An aspartate on a loop of thiamine diphosphokinase from Bacillota marks this site, sharing it with another aspartate, some exposed backbone and a patch of hydrophobic side chains. Facing it is a 70-residue minibinder of three helices. All structures and outcomes here are computed, not measured.

Target: MKGLIVSNGEISNLNLLKSIAKSVDMIVCADGGANHIAKIGFIPDLVVGDLDSINDDTLNIINTENVPILKYSTHKDYTDTELAIEYLIDKGMDEIIFMGVTGSRIDHTLANLYLLNKLLKRDIRGIIVDDKNTIYITNSVLELKRKEGTFVSVIPISSNGAKVTLKGFLYETNEVLFEFSSTLGVSNQIVKEKGIIEVLNGTCLVIVSKD

Starting binder: DEERRREARAQVALFRRRLRQARANRGGDEEARAQELGWLLRRFLRRFADDDNQDDAESMRRAYQAYLRQ

The predicted pose of the binder on its target:
Amino acid sequence: MKGLIVSNGEISNLNLLKSIAKSVDMIVCADGGANHIAKIGFIPDLVVGDLDSINDDTLNIINTENVPILKYSTHKDYTDTELAIEYLIDKGMDEIIFMGVTGSRIDHTLANLYLLNKLLKRDIRGIIVDDKNTIYITNSVLELKRKEGTFVSVIPISSNGAKVTLKGFLYETNEVLFEFSSTLGVSNQIVKEKGIIEVLNGTCLVIVSKD
Amino acid sequence: DEERRREARAQVALFRRRLRQARANRGGDEEARAQELGWLLRRFLRRFADDDNQDDAESMRRAYQAYLRQ
């Protein structure tokens, strides 16, 4: 089952948001993320955080539709996004998509990328999506369909790097060490029907981007 | 199309079954049952309400609202 977490970050491509929202089983909004979901005519299943960034129209919908609100948890050190994650995992989600979690503040974006690693360790598939990027994480095998006009970057996040095999890419590798400080895996392209990324002895972010 | 219609029928059937169970079981966690009915309805509306499923969508929404008022 798939969950969607929508946070405060800017979302310009509302058609993409609507398409993803239609494909998931449950929607949780953190803070003002509820405004994004209300704008496309949908209703979230839970709102996490205080309501200060939620506009009056969205708040009226939340109240009229009896949407539960989680302001506090026994996990007092958790962010609203982390509380949303725990809720979706408790409901049996094994895939979580994040939107509105990237933006101009690089510290927030970086912290949210690290949440993908926390999900990976719990055998939950995490995917971050914004207007120009789709961000995956893997310590094993990831298969991606070719998407015209995109680049695929494979970036190790483990301190000892990762051994990476790339099949179906413009620049293929066979168990090549991608060191933590290396840019060897940046801006590749899938040239076959699909690209296969195999990671040994490490963990990589896999970022599908367009200009 | 046939796959999509089959999925829509299955979700309507699941919602109706859960609604019957919730009406029959007045004990236990009524809030959790109401929340489950709510997310089943919202999932169906996101997926199917903008095509040939509008009658089912309206019926499910009315039944959900009636359940909440009880």
């Amino acid at each position: 089952m798939k969950g969607l977490i929508v946070s405060n970050g800017e979302i310009s491509n509302l058609n993409l948001l609507k398409s993803i929202a239609k494909s998931v089983d449950m929607i949780v909004c953190a803070d003002g993320g509820a405004n994004h979901i209300a704008k496309i005519g949908f209703i979230p299943d839970l709102v996490v955080g205080d309501l200060d960034s939620i506009n009056d129209d969205t708040l009226n919908i939340i109240n009229t539709e009896n949407v539960p609100i989680l302001k506090y948890s026994t996990h007092k050190d958790y962010t609203d996004t982390e509380l949303a994650i725990e809720y979706l995992i408790d409901k049996g989600m094994d895939e979580i998509i994040f939107m509105g979690v990237t933006g101009s503040r690089i510290d927030h974006t970086l912290a949210n990328l690290y949440l993908l690693n926390k999900l990976l360790k719990r055998d939950i598939r995490g995917i971050i999506v914004d207007d120009k990027n789709t961000i995956y994480i893997t310590n094993s095998v990831l298969e991606l369909k070719r998407k015209e006009g995109t680049f695929v970057s494979v970036i190790p996040i483990s301190s000892n790097g990762a051994k990476v095999t790339l099949k179906g890419f413009l620049y293929e590798t066979n168990e090549v060490l991608f060191e933590f400080s290396s840019t060897l895996g940046v801006s590749n392209q899938i040239v076959k029907e699909k690209g296969i990324i195999e990671v040994l002895n490490g963990t990589c972010l896999v970022i599908v981007s367009k200009d | 199309d046939e796959e999509r219609r089959r999925e829509a029928r299955a979700q309507v059937a699941l919602f109706r079954r859960r609604l019957r169970q919730a009406r029959a079981n007045r004990g236990g966690d009524e809030e959790a049952r109401a929340q489950e009915l709510g997310w089943l309805l919202r999932r169906f509306l996101r997926r199917f309400a903008d095509d040939d499923n509008q009658d089912d969508a309206e019926s499910m929404r009315r039944a959900y609202q009636a359940y909440l008022r009880q």

That aspartate is the target's Asp45, and it forms salt bridges with Arg42 and Arg46 on the binder's helix 2. The binder's Trp39 rests on target Met1 and Met26, its Arg43 pairs with target Asp25, and its Asp50 with target Lys22. Each round makes swaps in the working design, the best binder so far.

## Round 1: Arg4Val/Arg33Gln/Leu45Arg

Binder Arg4 on helix 1, and Arg33 and Leu45 on helix 2, make no lasting contact with the target. The predicted outcome is no real change in binding, so the swaps are dropped. Only the new Arg45 reaches the target, grazing Ile43 and Glu65, perhaps too lightly to matter.

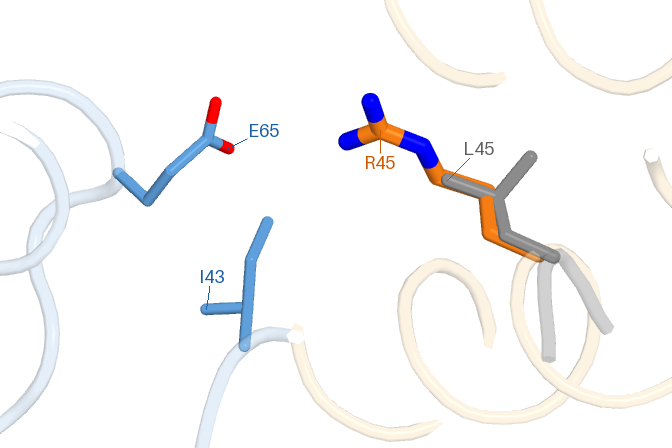
Leu45Arg, with the old side chain gray, the new one orange, and target Ile43 and Glu65 blue. Throughout, dashed lines are the polar contacts of just the one model drawn; the text follows the consensus of the predictions, so the two can differ.

## Round 2: Gln35Phe/Arg42Asn/Arg46Ile

On helix 2, Gln35 brushes target Pro68 and Tyr87. Besides pairing with Asp45, Arg42 lies against target Ile43, while Arg46 rests on target Ile27 and Phe42 and hydrogen-bonds to the backbone of Ala21, Val24 and Asp25.

Under these swaps, predicted affinity goes down sharply, and they are discarded. The variant cannot be placed reliably on the target. Neither asparagine nor isoleucine offers Asp45 a positive charge, which is a likely cause.

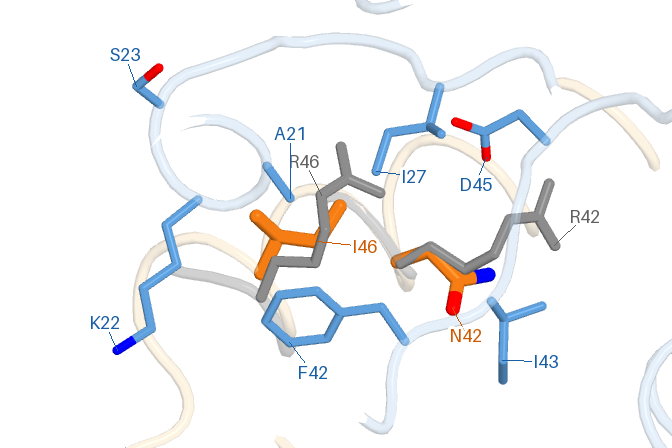
Arg46Ile and Arg42Asn laid onto the earlier pose, near target Ile27, Phe42, Ile43 and Asp45.

## Round 3: Arg42Leu/Asp50Phe/Arg61Tyr

Binder Arg42 pairs with target Asp45 and the loop residue Asp50 with target Lys22, while Arg61 on helix 3 has no regular partner. Against the working design, this variant loses heavily on predicted affinity. No dependable binding mode emerges. Trading salt bridges for hydrophobic side chains may explain it, though the swaps cannot be weighed separately.

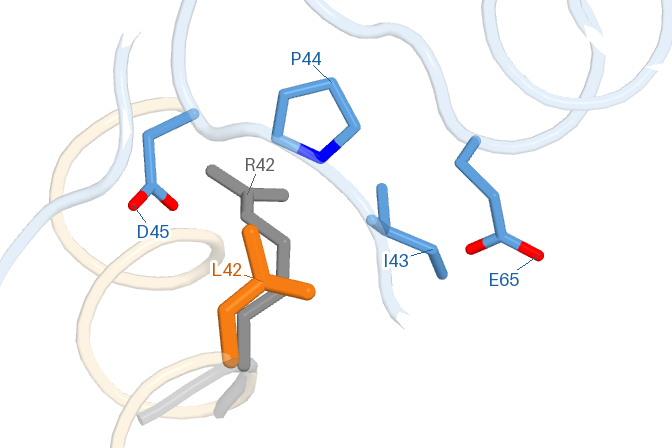
Arg42Leu laid onto the earlier pose, beside target Ile43, Pro44, Asp45 and Glu65.

## Round 4: Arg46Leu

This swap alters only Arg46, which links the target's backbone around Val24 to Asp45. Note that it greatly weakens predicted affinity, so the arginine stays. The model no longer settles on a complex. Leucine could in principle cover target Ile27 and Phe42, but its side chain has neither charge nor hydrogen-bond donors, suggesting that hydrophobic contact is not enough here.

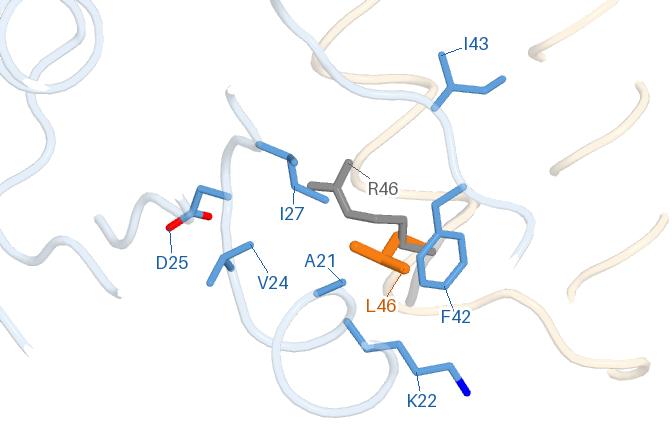
Arg46Leu overlaid on the earlier pose, among target Ala21, Val24, Asp25, Ile27 and Phe42.

## Round 5: Val12Ile

Val12 sits on the binder's helix 1, off the interface. It would seem that Val12Ile leaves predicted affinity where it was, and valine stays. Ile12 does not engage the target either. Binder Trp39 picks up a contact with target Asp45, to no evident benefit.

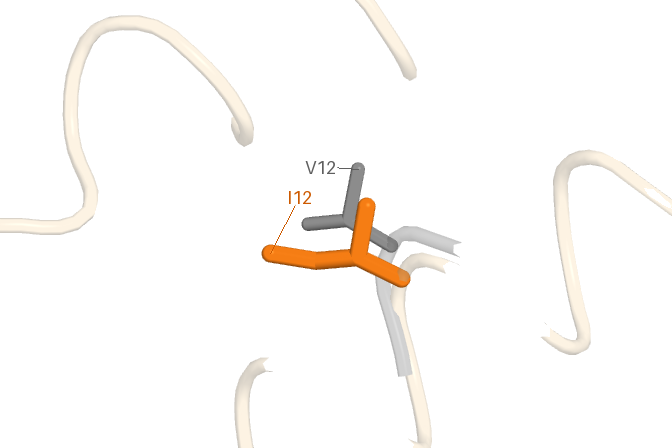
Val12Ile, with no target residue close enough to draw.

## Round 6: Arg16Asp/Leu45Arg/Arg61Ser

Arg16, Leu45 and Arg61 lie on binder helices 1, 2 and 3, none in sustained contact with the target. The outcome is a predicted gain in binding, and this becomes the working design.

Arg45 again grazes target Ile43 and Glu65, while Asp16 and Ser61 stay off the interface. These contacts do not explain the gain, since Leu45Arg was also part of the tie in round 1, and no single swap can take the credit.

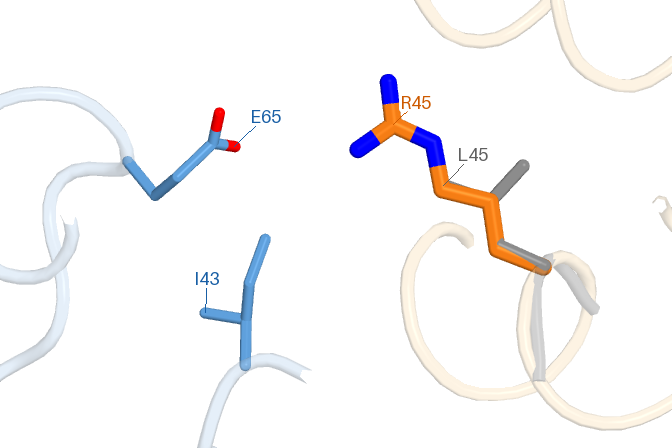
Leu45Arg beside target Ile43 and Glu65.

## Round 7: Arg42Gly/Arg43Lys/Arg47Ile

Along helix 2, Arg42 pairs with target Asp45 and Arg43 with Asp25. In this design Arg47 also pairs with Asp25, and hydrogen-bonds to the target backbone at Lys22 and Ser23. Under these swaps, modelled affinity falls steeply, and they are not kept. The binder's placement becomes uncertain. Both aspartates probably lose partners, and glycine may also loosen the helix.

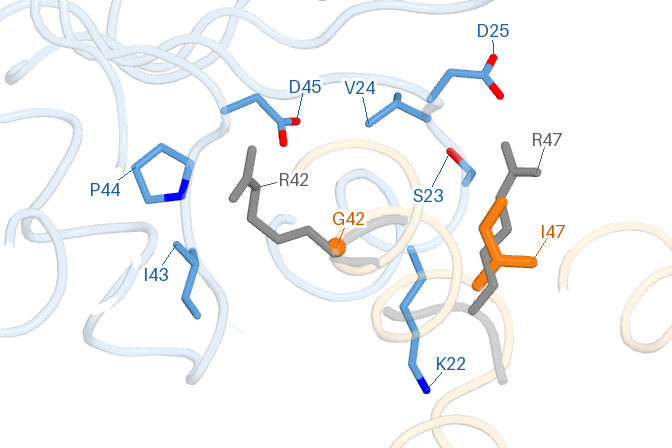
Arg42Gly and Arg47Ile laid onto the earlier pose, near target Lys22, Ser23, Asp25 and Asp45.

## Round 8: Leu14Glu/Asn25Asp/Glu30Arg

The binder's Leu14 on helix 1, Asn25 in a loop and Glu30 on helix 2 all lie outside the interface. Against the working design, the variant wins on predicted affinity, and all three swaps carry forward. None of the new side chains holds on to the target, so contacts give no explanation. An effect on the binder's own fold is possible.

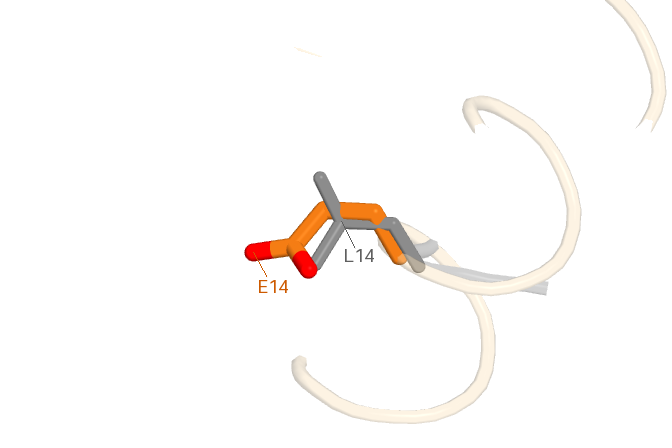
Leu14Glu, with no target residue within drawing range.

## Round 9: Phe44Leu/Asp51Asn/Glu58Ala

Binder Phe44 on helix 2, and Asp51 and Glu58 on helix 3, have no persistent target contacts. These swaps leave predicted affinity as is, and are not adopted. The replacements stay off the target too. Elsewhere, binder Arg42 hydrogen-bonds to the backbone of target Glu65, Arg45 forms a salt bridge with that glutamate, and Arg46 leans on target Ala21. Extra contacts in a model need not mean a better design.

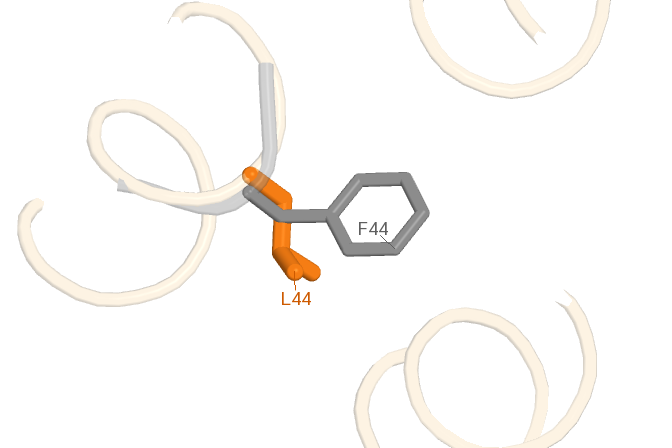
Phe44Leu, with no target residue near enough to show.

## Round 10: Arg42His/Arg46Val/Arg47Trp

Binder Arg42 and Arg46 still hold target Asp45, while Arg47 now only skims target Lys22. It would seem that these swaps leave predicted affinity far lower, and the working design stands. No convincing complex forms. As with leucine in round 4, valine at 46 could be enough to cause this, and a mostly neutral histidine is unlikely to stand in for Arg42.

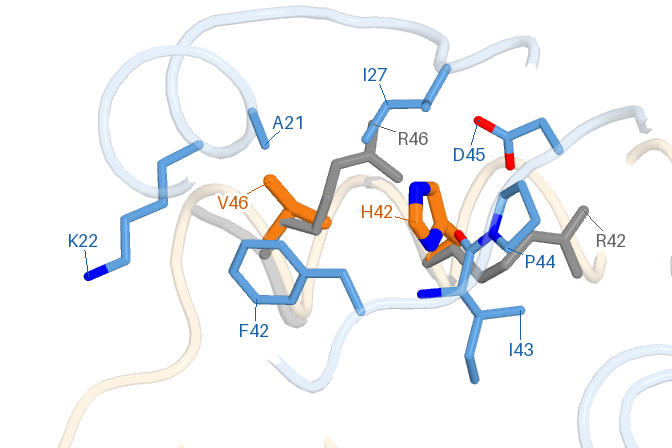
Arg46Val and Arg42His overlaid on the earlier pose, near target Ile27, Phe42, Ile43 and Asp45.

## Round 11: Arg46Lys

This swap keeps the positive charge at binder position 46, where arginine joins the target's backbone to Asp45. The outcome is a large predicted loss of binding, and arginine is retained.

Lys46 still hydrogen-bonds to the backbone of target Ala21 and Val24 and lies against Ala21, Ile27 and Phe42. However, the bond to the Asp25 backbone and the salt bridge to Asp45 are gone, and a new bridge from binder Arg45 to target Glu65 does not compensate. The likely reason is geometry: arginine's broad, flat guanidinium group can span partners that lysine's single amino group cannot reach together.

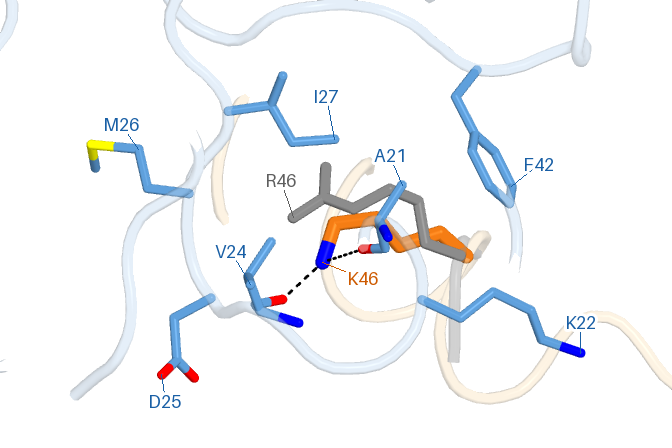
Arg46Lys among target Ala21, Val24, Asp25, Ile27 and Phe42.

## Round 12: Arg42Trp/Arg43His/Tyr64Trp

Binder Arg42 and Arg43 pair with the two target aspartates, and Tyr64 on helix 3 brushes target Glu65. Under these swaps, computed affinity drops a long way, so they are set aside. The variant finds no reliable position even with Arg46 present. Aromatic rings are presumably poor substitutes for flexible, charged side chains opposite these aspartates.

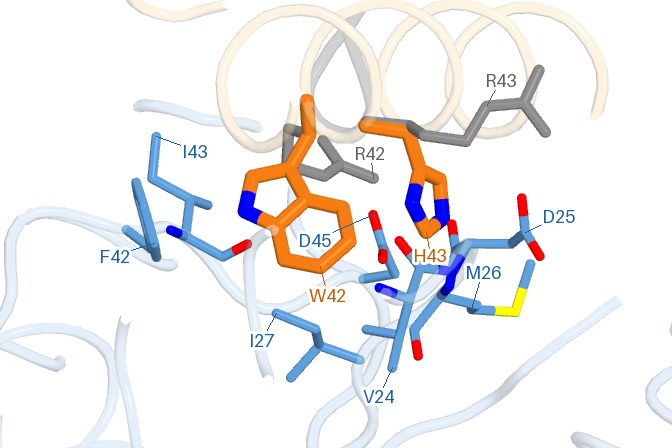
Arg42Trp and Arg43His laid onto the earlier pose, near target Asp25, Met26, Ile43 and Asp45.

## Round 13: Arg43Trp/Arg46Leu/Tyr64Phe

Binder Arg43 pairs with target Asp25, Arg46 holds the nearby backbone and Asp45, and Tyr64 just reaches target Glu65. Against the working design, this variant loses badly on predicted affinity and is dropped. Its position on the target is unresolved. Arg46Leu alone did as much in round 4, so we learn little about the other two swaps.

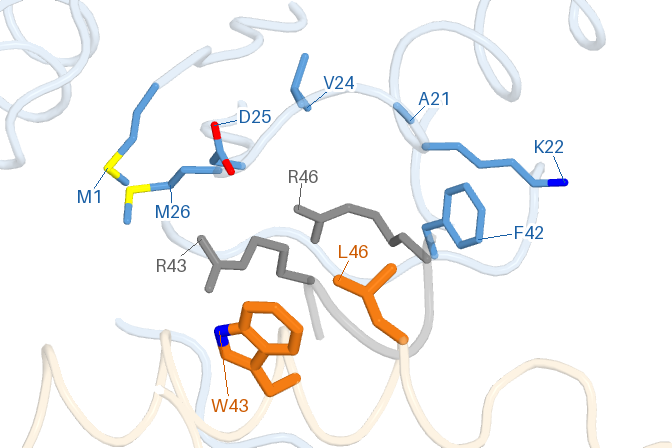
Arg46Leu and Arg43Trp overlaid on the earlier pose, near target Ala21, Val24, Asp25 and Phe42.

## Round 14: Ala34Phe/Arg46Tyr/Arg47Met

On helix 2, Ala34 is off the interface, Arg46 bridges the target's backbone and Asp45, and Arg47 skims target Lys22. Note that these swaps severely weaken predicted affinity, and none is kept. Again there is no trustworthy complex. Tyrosine can donate a hydrogen bond, but it is bulky and uncharged, and probably cannot reproduce the arginine's network.

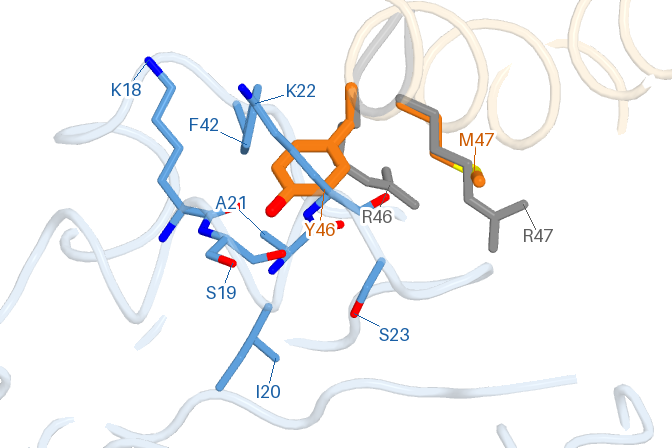
Arg46Tyr and Arg47Met laid onto the earlier pose, near target Ala21, Lys22, Ser23 and Phe42.

## Round 15: Arg18Ala

Arg18, on the binder's helix 1, has no regular partner on the target. It would seem that Arg18Ala leaves predicted affinity higher, and it joins the working design. Ala18 gains no contact, and binder Trp39 loses a hydrogen bond to the backbone of target Asp25, so the interface does not account for the gain. Alanine favors helices and might steady the fold, but that is conjecture.

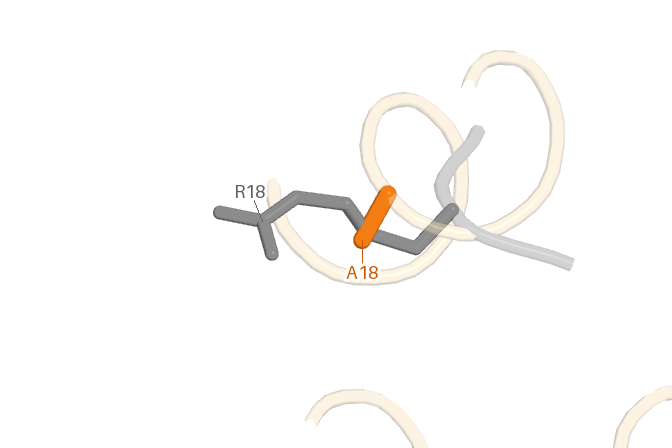
Arg18Ala, with no target residue close enough to appear.

## Round 16: Asp55Gln

Asp55 lies on the binder's helix 3, outside the interface. The predicted outcome is no real change in binding, and aspartate stays. Gln55 also finds no target partner, which may be why removing the charge matters so little.

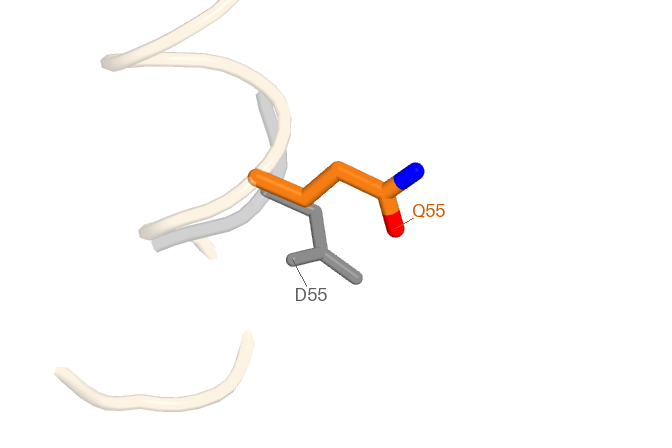
Asp55Gln, with no target residue near enough to draw.

## Round 17: Arg42Leu/Arg43Lys/Arg47Lys

Binder Arg42 lies on target Ile43 and pairs with Asp45, Arg43 pairs with target Asp25, and Arg47 grazes target Lys22. Under these swaps, predicted affinity goes down steeply, and the working design is unchanged. The variant has no well-defined placement. Losing the charge at 42 is a plausible cause, though the shorter lysines may contribute.

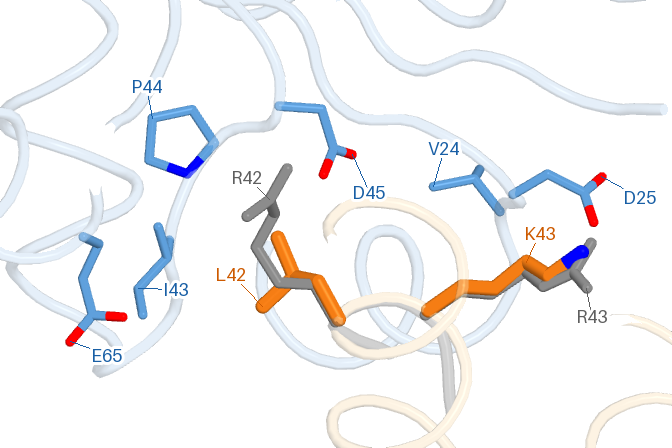
Arg42Leu and Arg43Lys overlaid on the earlier pose, near target Asp25, Ile43 and Asp45.

## The resulting design

The best design overall comes from round 15 and carries Leu14Glu/Arg16Asp/Arg18Ala/Asn25Asp/Glu30Arg/Leu45Arg/Arg61Ser. It is predicted to bind far better than the start, and its interface is modelled with confidence.

Final binder: DEERRREARAQVAEFDRALRQARADRGGDREARAQELGWLLRRFRRRFADDDNQDDAESMSRAYQAYLRQ

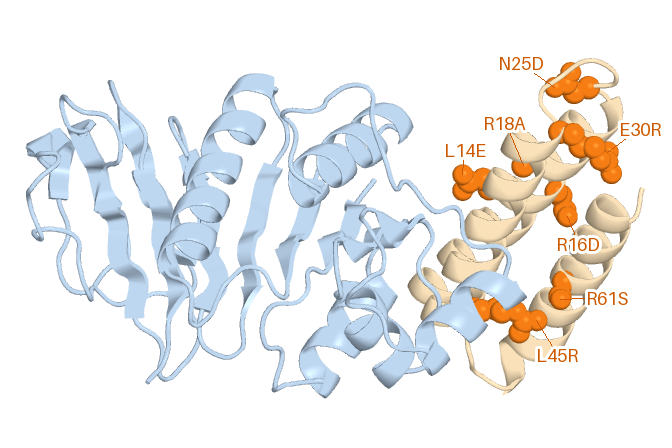
The whole final complex, with the target pale blue, the binder pale orange and side chains that differ from the start as orange spheres.

## What this target wants

The predictions favor a helix that presents arginines to target Asp25 and Asp45. The clearest requirement is arginine at binder position 46, which combines backbone hydrogen bonds, a salt bridge to Asp45 and packing against target Ile27 and Phe42. Leucine and lysine each cause a large predicted loss on their own.

Arginine also appears favored at 42, facing target Ile43 and Asp45, and at 43, facing Asp25. Every variant altering either fares far worse, although neither is swapped alone. Binder Trp39 spreads its ring over target Met1, Asp25, Met26 and Asp45, and Gln35 rests on target Pro68, but the case for these two comes from the modelled structure, since Trp39 is never varied and Gln35 only alongside other swaps.

The predicted gains all come from positions with little or no target contact, for reasons the contacts leave open. The predictions therefore favor exploring those outlying positions while keeping Arg42, Arg43 and Arg46, and avoiding hydrophobic, aromatic or shorter replacements for them, even ones that preserve the charge.